# Replacing side chains in a minibinder against a TonB C-terminal domain-containing protein

Our target is a TonB C-terminal domain-containing protein.

Target sequence: MTKKLLFTLALVFTVSLTVAQEEWGDVDKNKVTMRELPPVWPGCEASSGDPTAMNKCFTTMLSKHIAKNFKYPAEAYKNNDQGRVIVDFVINTEGKVEIVSTSGGSEALQAEARRNILQIPQMKPGMLAGKPKAISYKVPFTFKTGK

Starting binder: SEILIEAVIELIEEYFEDYEELEFEVFEEDDGIIITVELDDGETAWAYVGDADYEEEDEDDDEKIYLVILFTKDGIIIYVITIDLDDDEDEDEQ

Co-folded model of the target and the binder:
């Protein structure tokens, strides 16, 4: 029983690596010039080895997180409270989100943007030259009521 | 659902009014609608469309409120839009 499981795992890994590597002729050039890795959101582990794919996966997951958890604050909507909020945050060396600053808009709009960002899950931190590195992000949110 | 998708596409077209050609793809998910757009310079954006998920007493009678979140390279735009369920052209005159 256990012997068959070992054979199956080996085959799956081999096929995946071969297909991904052969589509890009300049993989070695990218290794030389790109030693920084973005944070790894839970579910983005399959993109390892390609910093561009890793960053795309992070950005996609961040966007999905925002979409699933964002709410236009009810009183802000009723009061036609609109504006542009900028949230500066980092994914720190422990892979946790930290707010650096929020600016613009009303406090109600800032609080919602901050609340959404603070719900970002802990993840594998970004790396530079094999060491954990805090990675900074700046996200503008523009709130429009349509009234 | 086609009325909602058209309204969101028009909203995206207004946001990107400086571009000549926009190519859209629509994906329906279990909890929402995703609309991707490719701009004529190769830049991409996308929108998430979901229920606004809060109760507005007057608006449940003949209107439905949606949350539209447009993701662009320059930031995120959060819209609230109202769709008239009876498909009446008079809603545009307000």

All structures and binding effects here are computed estimates that experiments would need to confirm.

## Phenylalanine 71 to leucine, tyrosine 79 to phenylalanine

Probably, these replacements leave the binder holding the target less tightly than our first template, the starting design. Binder Phe71 covers Ser63, Ile66 and Ala67 on a target helix, whereas leucine reaches only Ser63. Binder position 79 keeps its contact with target Lys144, so I suspect the lost ring at 71.

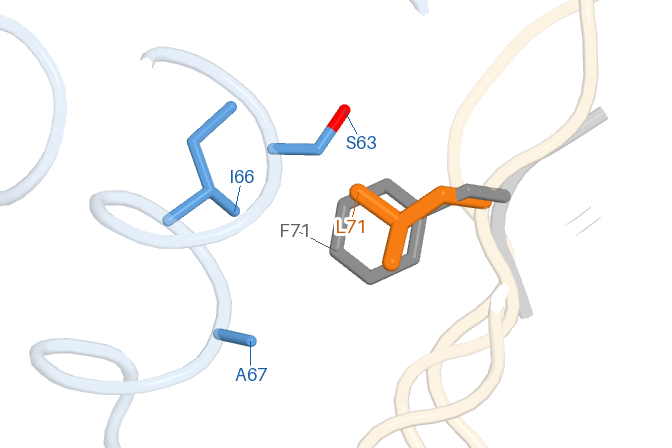
Phenylalanine 71 to leucine beside target Ser63, Ile66 and Ala67, with old side chains gray, new ones orange and target residues blue. These views use one predicted model apiece and draw its polar contacts as dashes; the text goes by what most predictions agree on, which may be fewer bonds.

## Leucine 67 to glutamate, isoleucine 78 to phenylalanine

If this pair is tested, it should come out far behind the template. Binder Ile78 lies against target Phe70 and Phe141, and Leu67 of the binder grazes Phe70. The variant has no reliable placement, perhaps because of a bulky ring or a charge beside those aromatics.

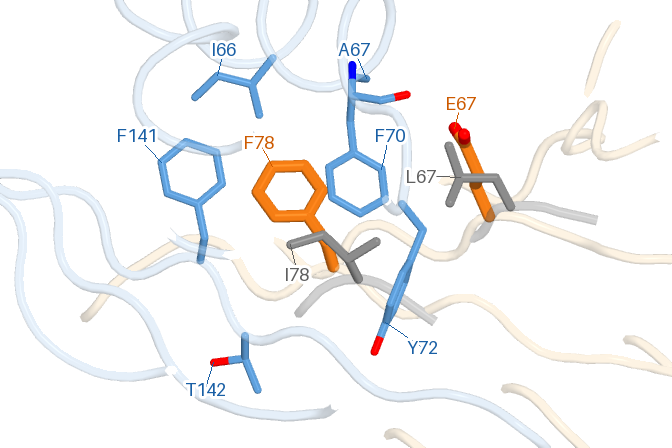
Isoleucine 78 to phenylalanine and leucine 67 to glutamate, near target Phe70 and Phe141.

## Glutamate 56 to methionine, isoleucine 69 to tyrosine

Here predicted affinity goes down. Binder Met56 reaches target Tyr72 and Tyr77, and the new Tyr69 adds a hydrogen bond to the backbone of target Phe70. But the binder shifts, losing contacts with target Ile66, Val139 and, from its own Tyr54, Tyr77. The losses apparently outweigh the gains.

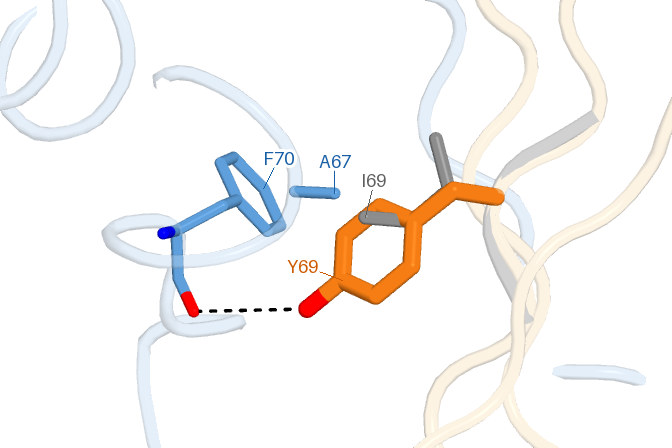
Isoleucine 69 to tyrosine, with target Ala67 and Phe70.

## Tyrosine 48 to tryptophan, glutamate 56 to glutamine, glycine 75 to arginine

For this step, computed affinity worsens sharply. Binder Trp48 extends from target Ala67 to Lys68, Gln56 meets target Ala74, and Arg75, like the glycine, only brushes target Pro140. Meanwhile binder Ile76 comes away from target Ile66, Val139 and Phe141, probably a costly loss of hydrophobic burial.

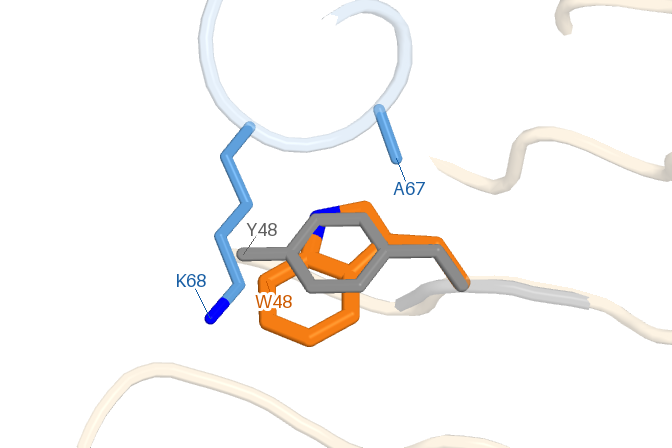
Tyrosine 48 to tryptophan, with target Ala67 and Lys68.

## Phenylalanine 71 to tyrosine, aspartate 74 to asparagine

The way I see it, this pair is a large predicted loss for binding. No dependable complex emerges. A hydroxyl may fit poorly where binder Phe71 meets the target helix, but I cannot separate that from removing the charge of binder Asp74, near target Arg84.

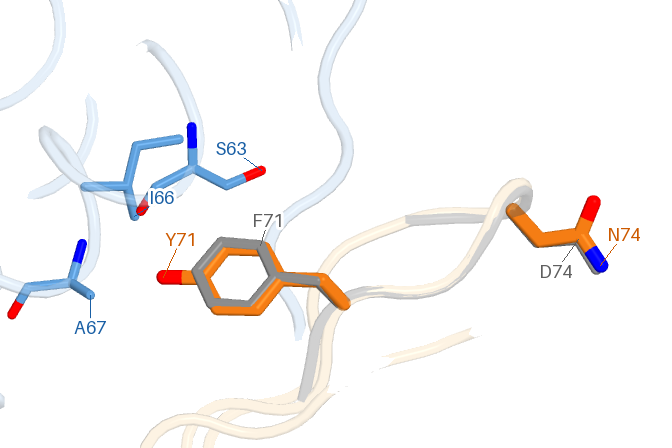
Phenylalanine 71 to tyrosine and aspartate 74 to asparagine, with target Ser63, Ile66 and Ala67.

## Glutamate 56 to lysine, isoleucine 76 to phenylalanine

These replacements probably leave the binder gripping much less tightly. Binder Lys56 contributes little contact. Binder Ile76 makes backbone hydrogen bonds to Pro140 and Thr142 on the target's strand; phenylalanine gains target Leu62 but loses both bonds and the Phe141 contact. I infer that the ring pries the strands apart.

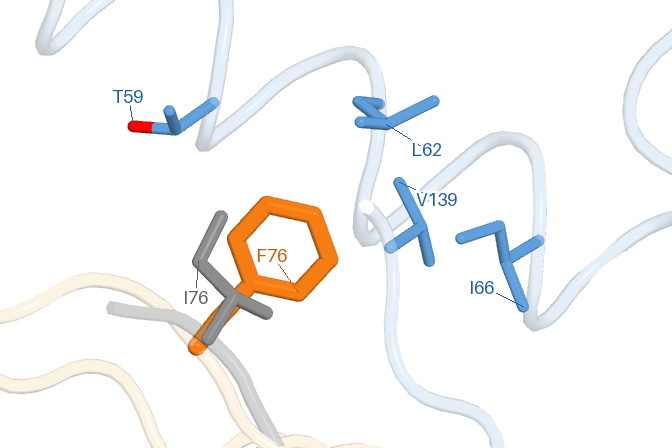
Isoleucine 76 to phenylalanine, with target Leu62, Ile66 and Val139.

## Isoleucine 65 to tryptophan, tyrosine 79 to aspartate, valine 80 to isoleucine

Tested together, these should finish well behind the template. Binder Ile65 and Val80 sit by target Tyr77, and binder Tyr79 lies along target Lys144. Crowding near Tyr77 is conceivable, but without a trustworthy model, contacts cannot explain the result.

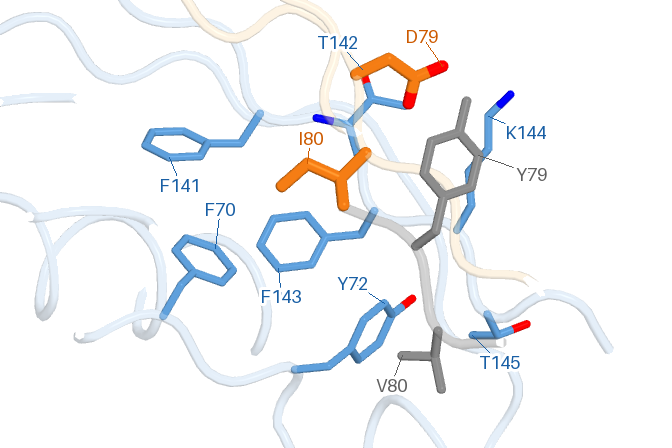
Valine 80 to isoleucine and tyrosine 79 to aspartate, near target Tyr72 and Lys144.

## Tyrosine 54 to phenylalanine, glutamate 56 to proline

Predicted affinity goes up, and this variant becomes the template. In this binder loop, Tyr54 touches only target Tyr77, while phenylalanine nestles against Tyr72, Ala74 and Tyr77. Losing the hydroxyl plausibly suits that hydrophobic patch. Binder Pro56 makes no lasting contact but may stiffen the loop, so either could be responsible.

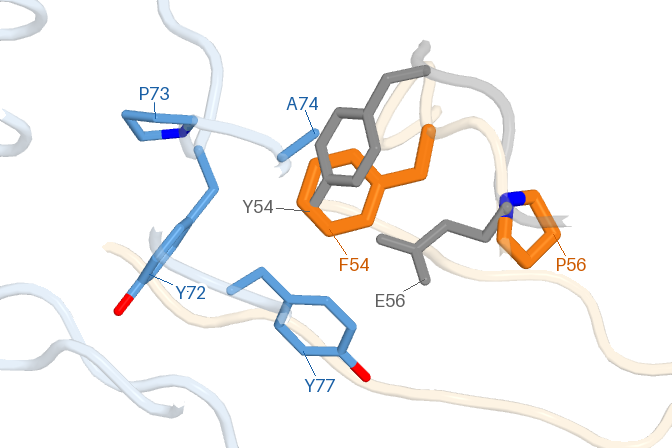
Tyrosine 54 to phenylalanine and glutamate 56 to proline, with target Tyr72, Ala74 and Tyr77.

## Lysine 73 to glutamate, isoleucine 78 to proline

Modelled affinity worsens greatly. Binder position 73 hardly touches the target either way. Binder Pro78 still contacts target Phe70 and Phe143, but the backbone hydrogen bond to target Thr142 disappears. Proline has no amide hydrogen to donate, which likely weakens the strand pairing.

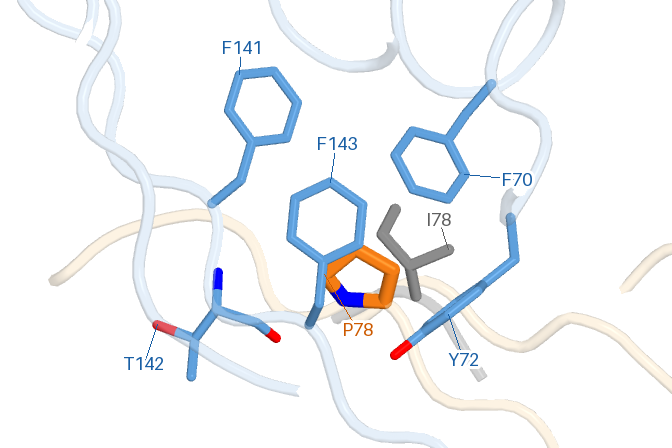
Isoleucine 78 to proline, with target Phe70, Thr142 and Phe143.

## Glutamate 29 to methionine, lysine 73 to arginine, isoleucine 78 to proline

I read this as a predicted loss for binding, though a milder one. Binder Met29 and Arg73 find no stable partners, and Pro78 again forfeits the bond to target Thr142. The repetition implicates proline; the contacts leave the difference in severity unexplained.

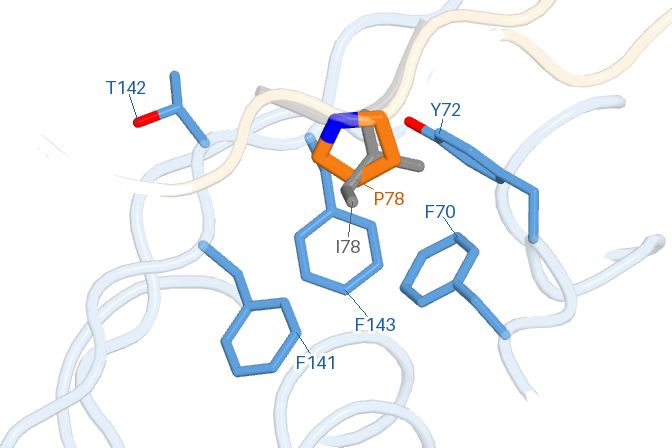
Isoleucine 78 to proline, beside target Phe141, Thr142 and Phe143.

## Phenylalanine 54 to tyrosine, leucine 67 to phenylalanine, aspartate 74 to asparagine

Most likely, this trio leaves binding far weaker. Binder Phe67 settles on target Phe70 and Asn74 stays peripheral, but the restored Tyr54 merely skims target Tyr72. Binder Asp53 loses its salt bridge to target Lys71, and binder Phe71 slips off target Ile66 and Ala67. This fits a preference for phenylalanine at 54 without isolating it.

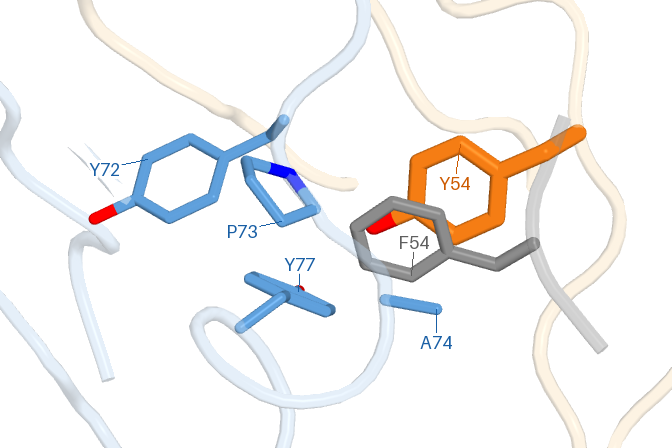
Phenylalanine 54 to tyrosine, with target Tyr72, Ala74 and Tyr77.

## Isoleucine 34 to tryptophan, phenylalanine 71 to lysine

In a test, this pair should trail the template. Binder Trp34 makes new contact with target Lys64 and Lys68, but lysine at binder 71 keeps only target Ser63. As with leucine, leaving target Ile66 and Ala67 seems to cost binding.

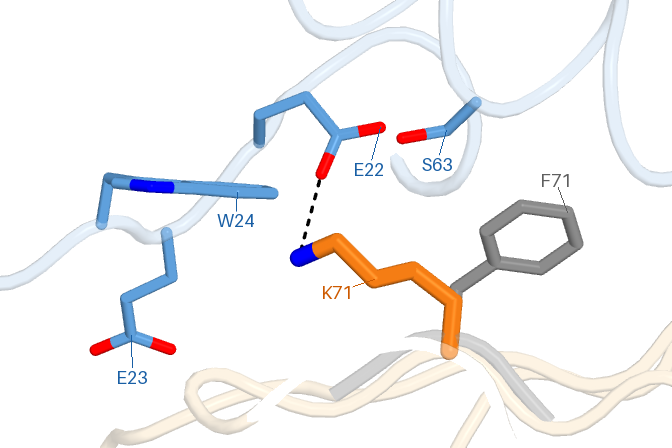
Phenylalanine 71 to lysine, with target Trp24 and Ser63.

## Isoleucine 76 to histidine, valine 80 to glutamate

Predicted affinity drops steeply, and the binder has no convincing placement. Binder Ile76 normally meets target Ile66, Val139 and Phe141, while Val80 meets target Tyr72, Tyr77 and Thr145. Polar side chains are presumably expensive to bury at these two ends of the paired strand.

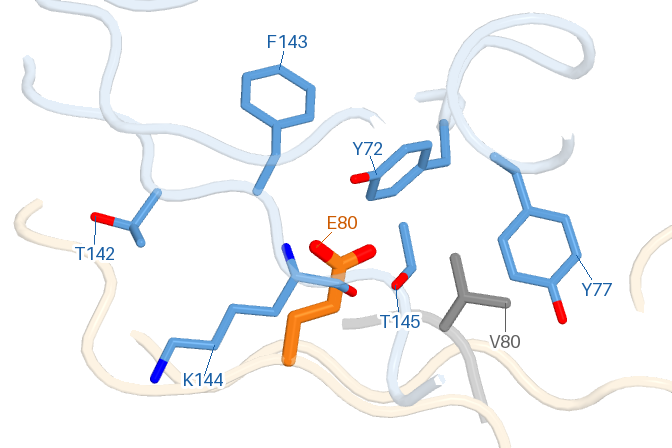
Valine 80 to glutamate, with target Tyr72, Tyr77 and Thr145.

## Leucine 67 to glutamine, isoleucine 69 to leucine, isoleucine 76 to valine

Computed affinity improves, and all three replacements enter the template. Where leucine only grazed the target, binder Gln67 hydrogen-bonds to the backbone of target Phe70 and Tyr72. Binder Leu69 trades target Ala67 for Ile66, keeping Phe70. The smaller Val76 gives up target Ile66 and Val139 but retains Phe141 and both backbone bonds. Binder Glu57 also gains a salt bridge to target Lys147. Satisfying the target's backbone looks helpful, though no replacement earns sole credit.

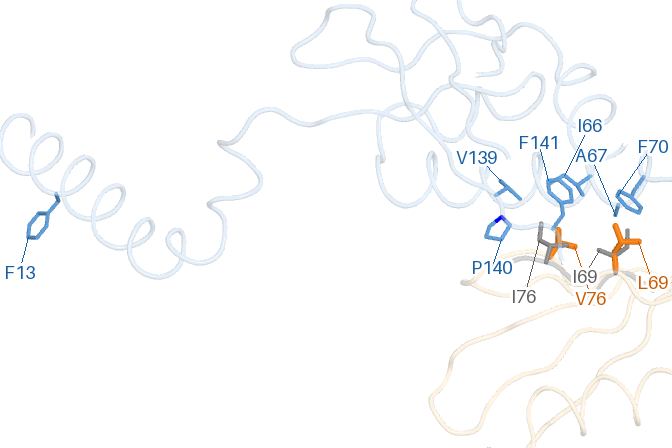
Isoleucine 76 to valine and isoleucine 69 to leucine, with target Ile66, Phe70 and Phe141.

## Glutamate 29 to asparagine, phenylalanine 71 to tyrosine, isoleucine 78 to leucine

To my eye, this is a heavy predicted loss for binding. Binder position 29 matters little to the contacts. Binder Tyr71 hydrogen-bonds to the backbone of target Ser63 but leaves Ile66 and Ala67. Binder Leu78 keeps target Phe70 while losing Tyr72, Phe141, Phe143 and the backbone bond to Lys144. Isoleucine's branching near the backbone may suit this strand better.

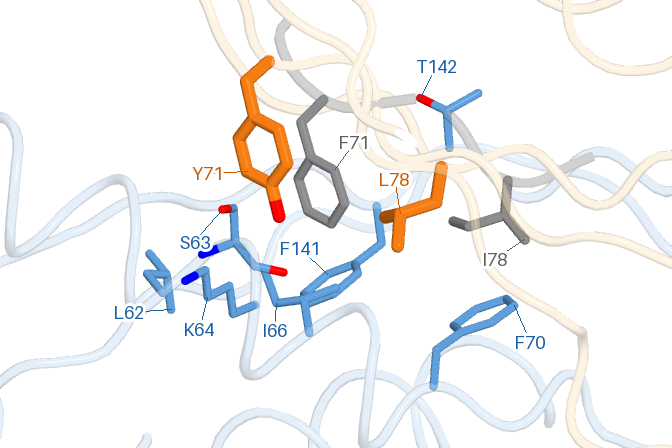
Isoleucine 78 to leucine and phenylalanine 71 to tyrosine, with target Ser63, Ile66, Phe70 and Phe141.

## What this target wants

The best design carries Phe54, Pro56, Gln67, Leu69 and Val76, and is predicted to bind far better than the start.

Final binder: SEILIEAVIELIEEYFEDYEELEFEVFEEDDGIIITVELDDGETAWAYVGDADFEPEDEDDDEKIYQVLLFTKDGVIIYVITIDLDDDEDEDEQ

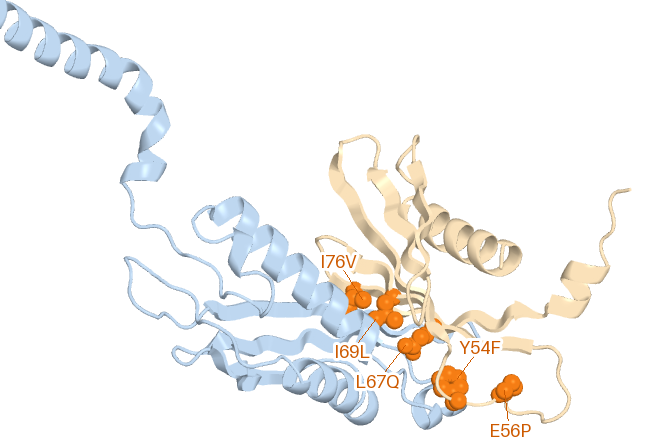
The final complex, with the target pale blue, the binder pale orange and side chains that differ from the start as orange spheres.

The predictions favor a binder strand, residues 76 to 80, paired with the backbone of target Pro140, Thr142 and Lys144. Its branched hydrophobic side chains, Val76, Ile78 and Val80, face the target's aromatics, while Ile77 and Tyr79 flank target Lys144.

Against the target helix around Ala67, they favor binder Phe71 and Leu69, supported by Trp46 and Tyr48. Near target Tyr72, they favor phenylalanine at binder 54, with proline at 56, and glutamine at 67 to reach the target's backbone. Binder Asp53 and Glu57 add salt bridges to target Lys71 and Lys147.

Although every replacement was tried in company, the predictions argue against proline, leucine or a ring at binder 78, rings at 76, charge at 80, and giving up Phe71. New contacts tend not to pay when they disturb the strand pairing or the hydrophobic packing beside it.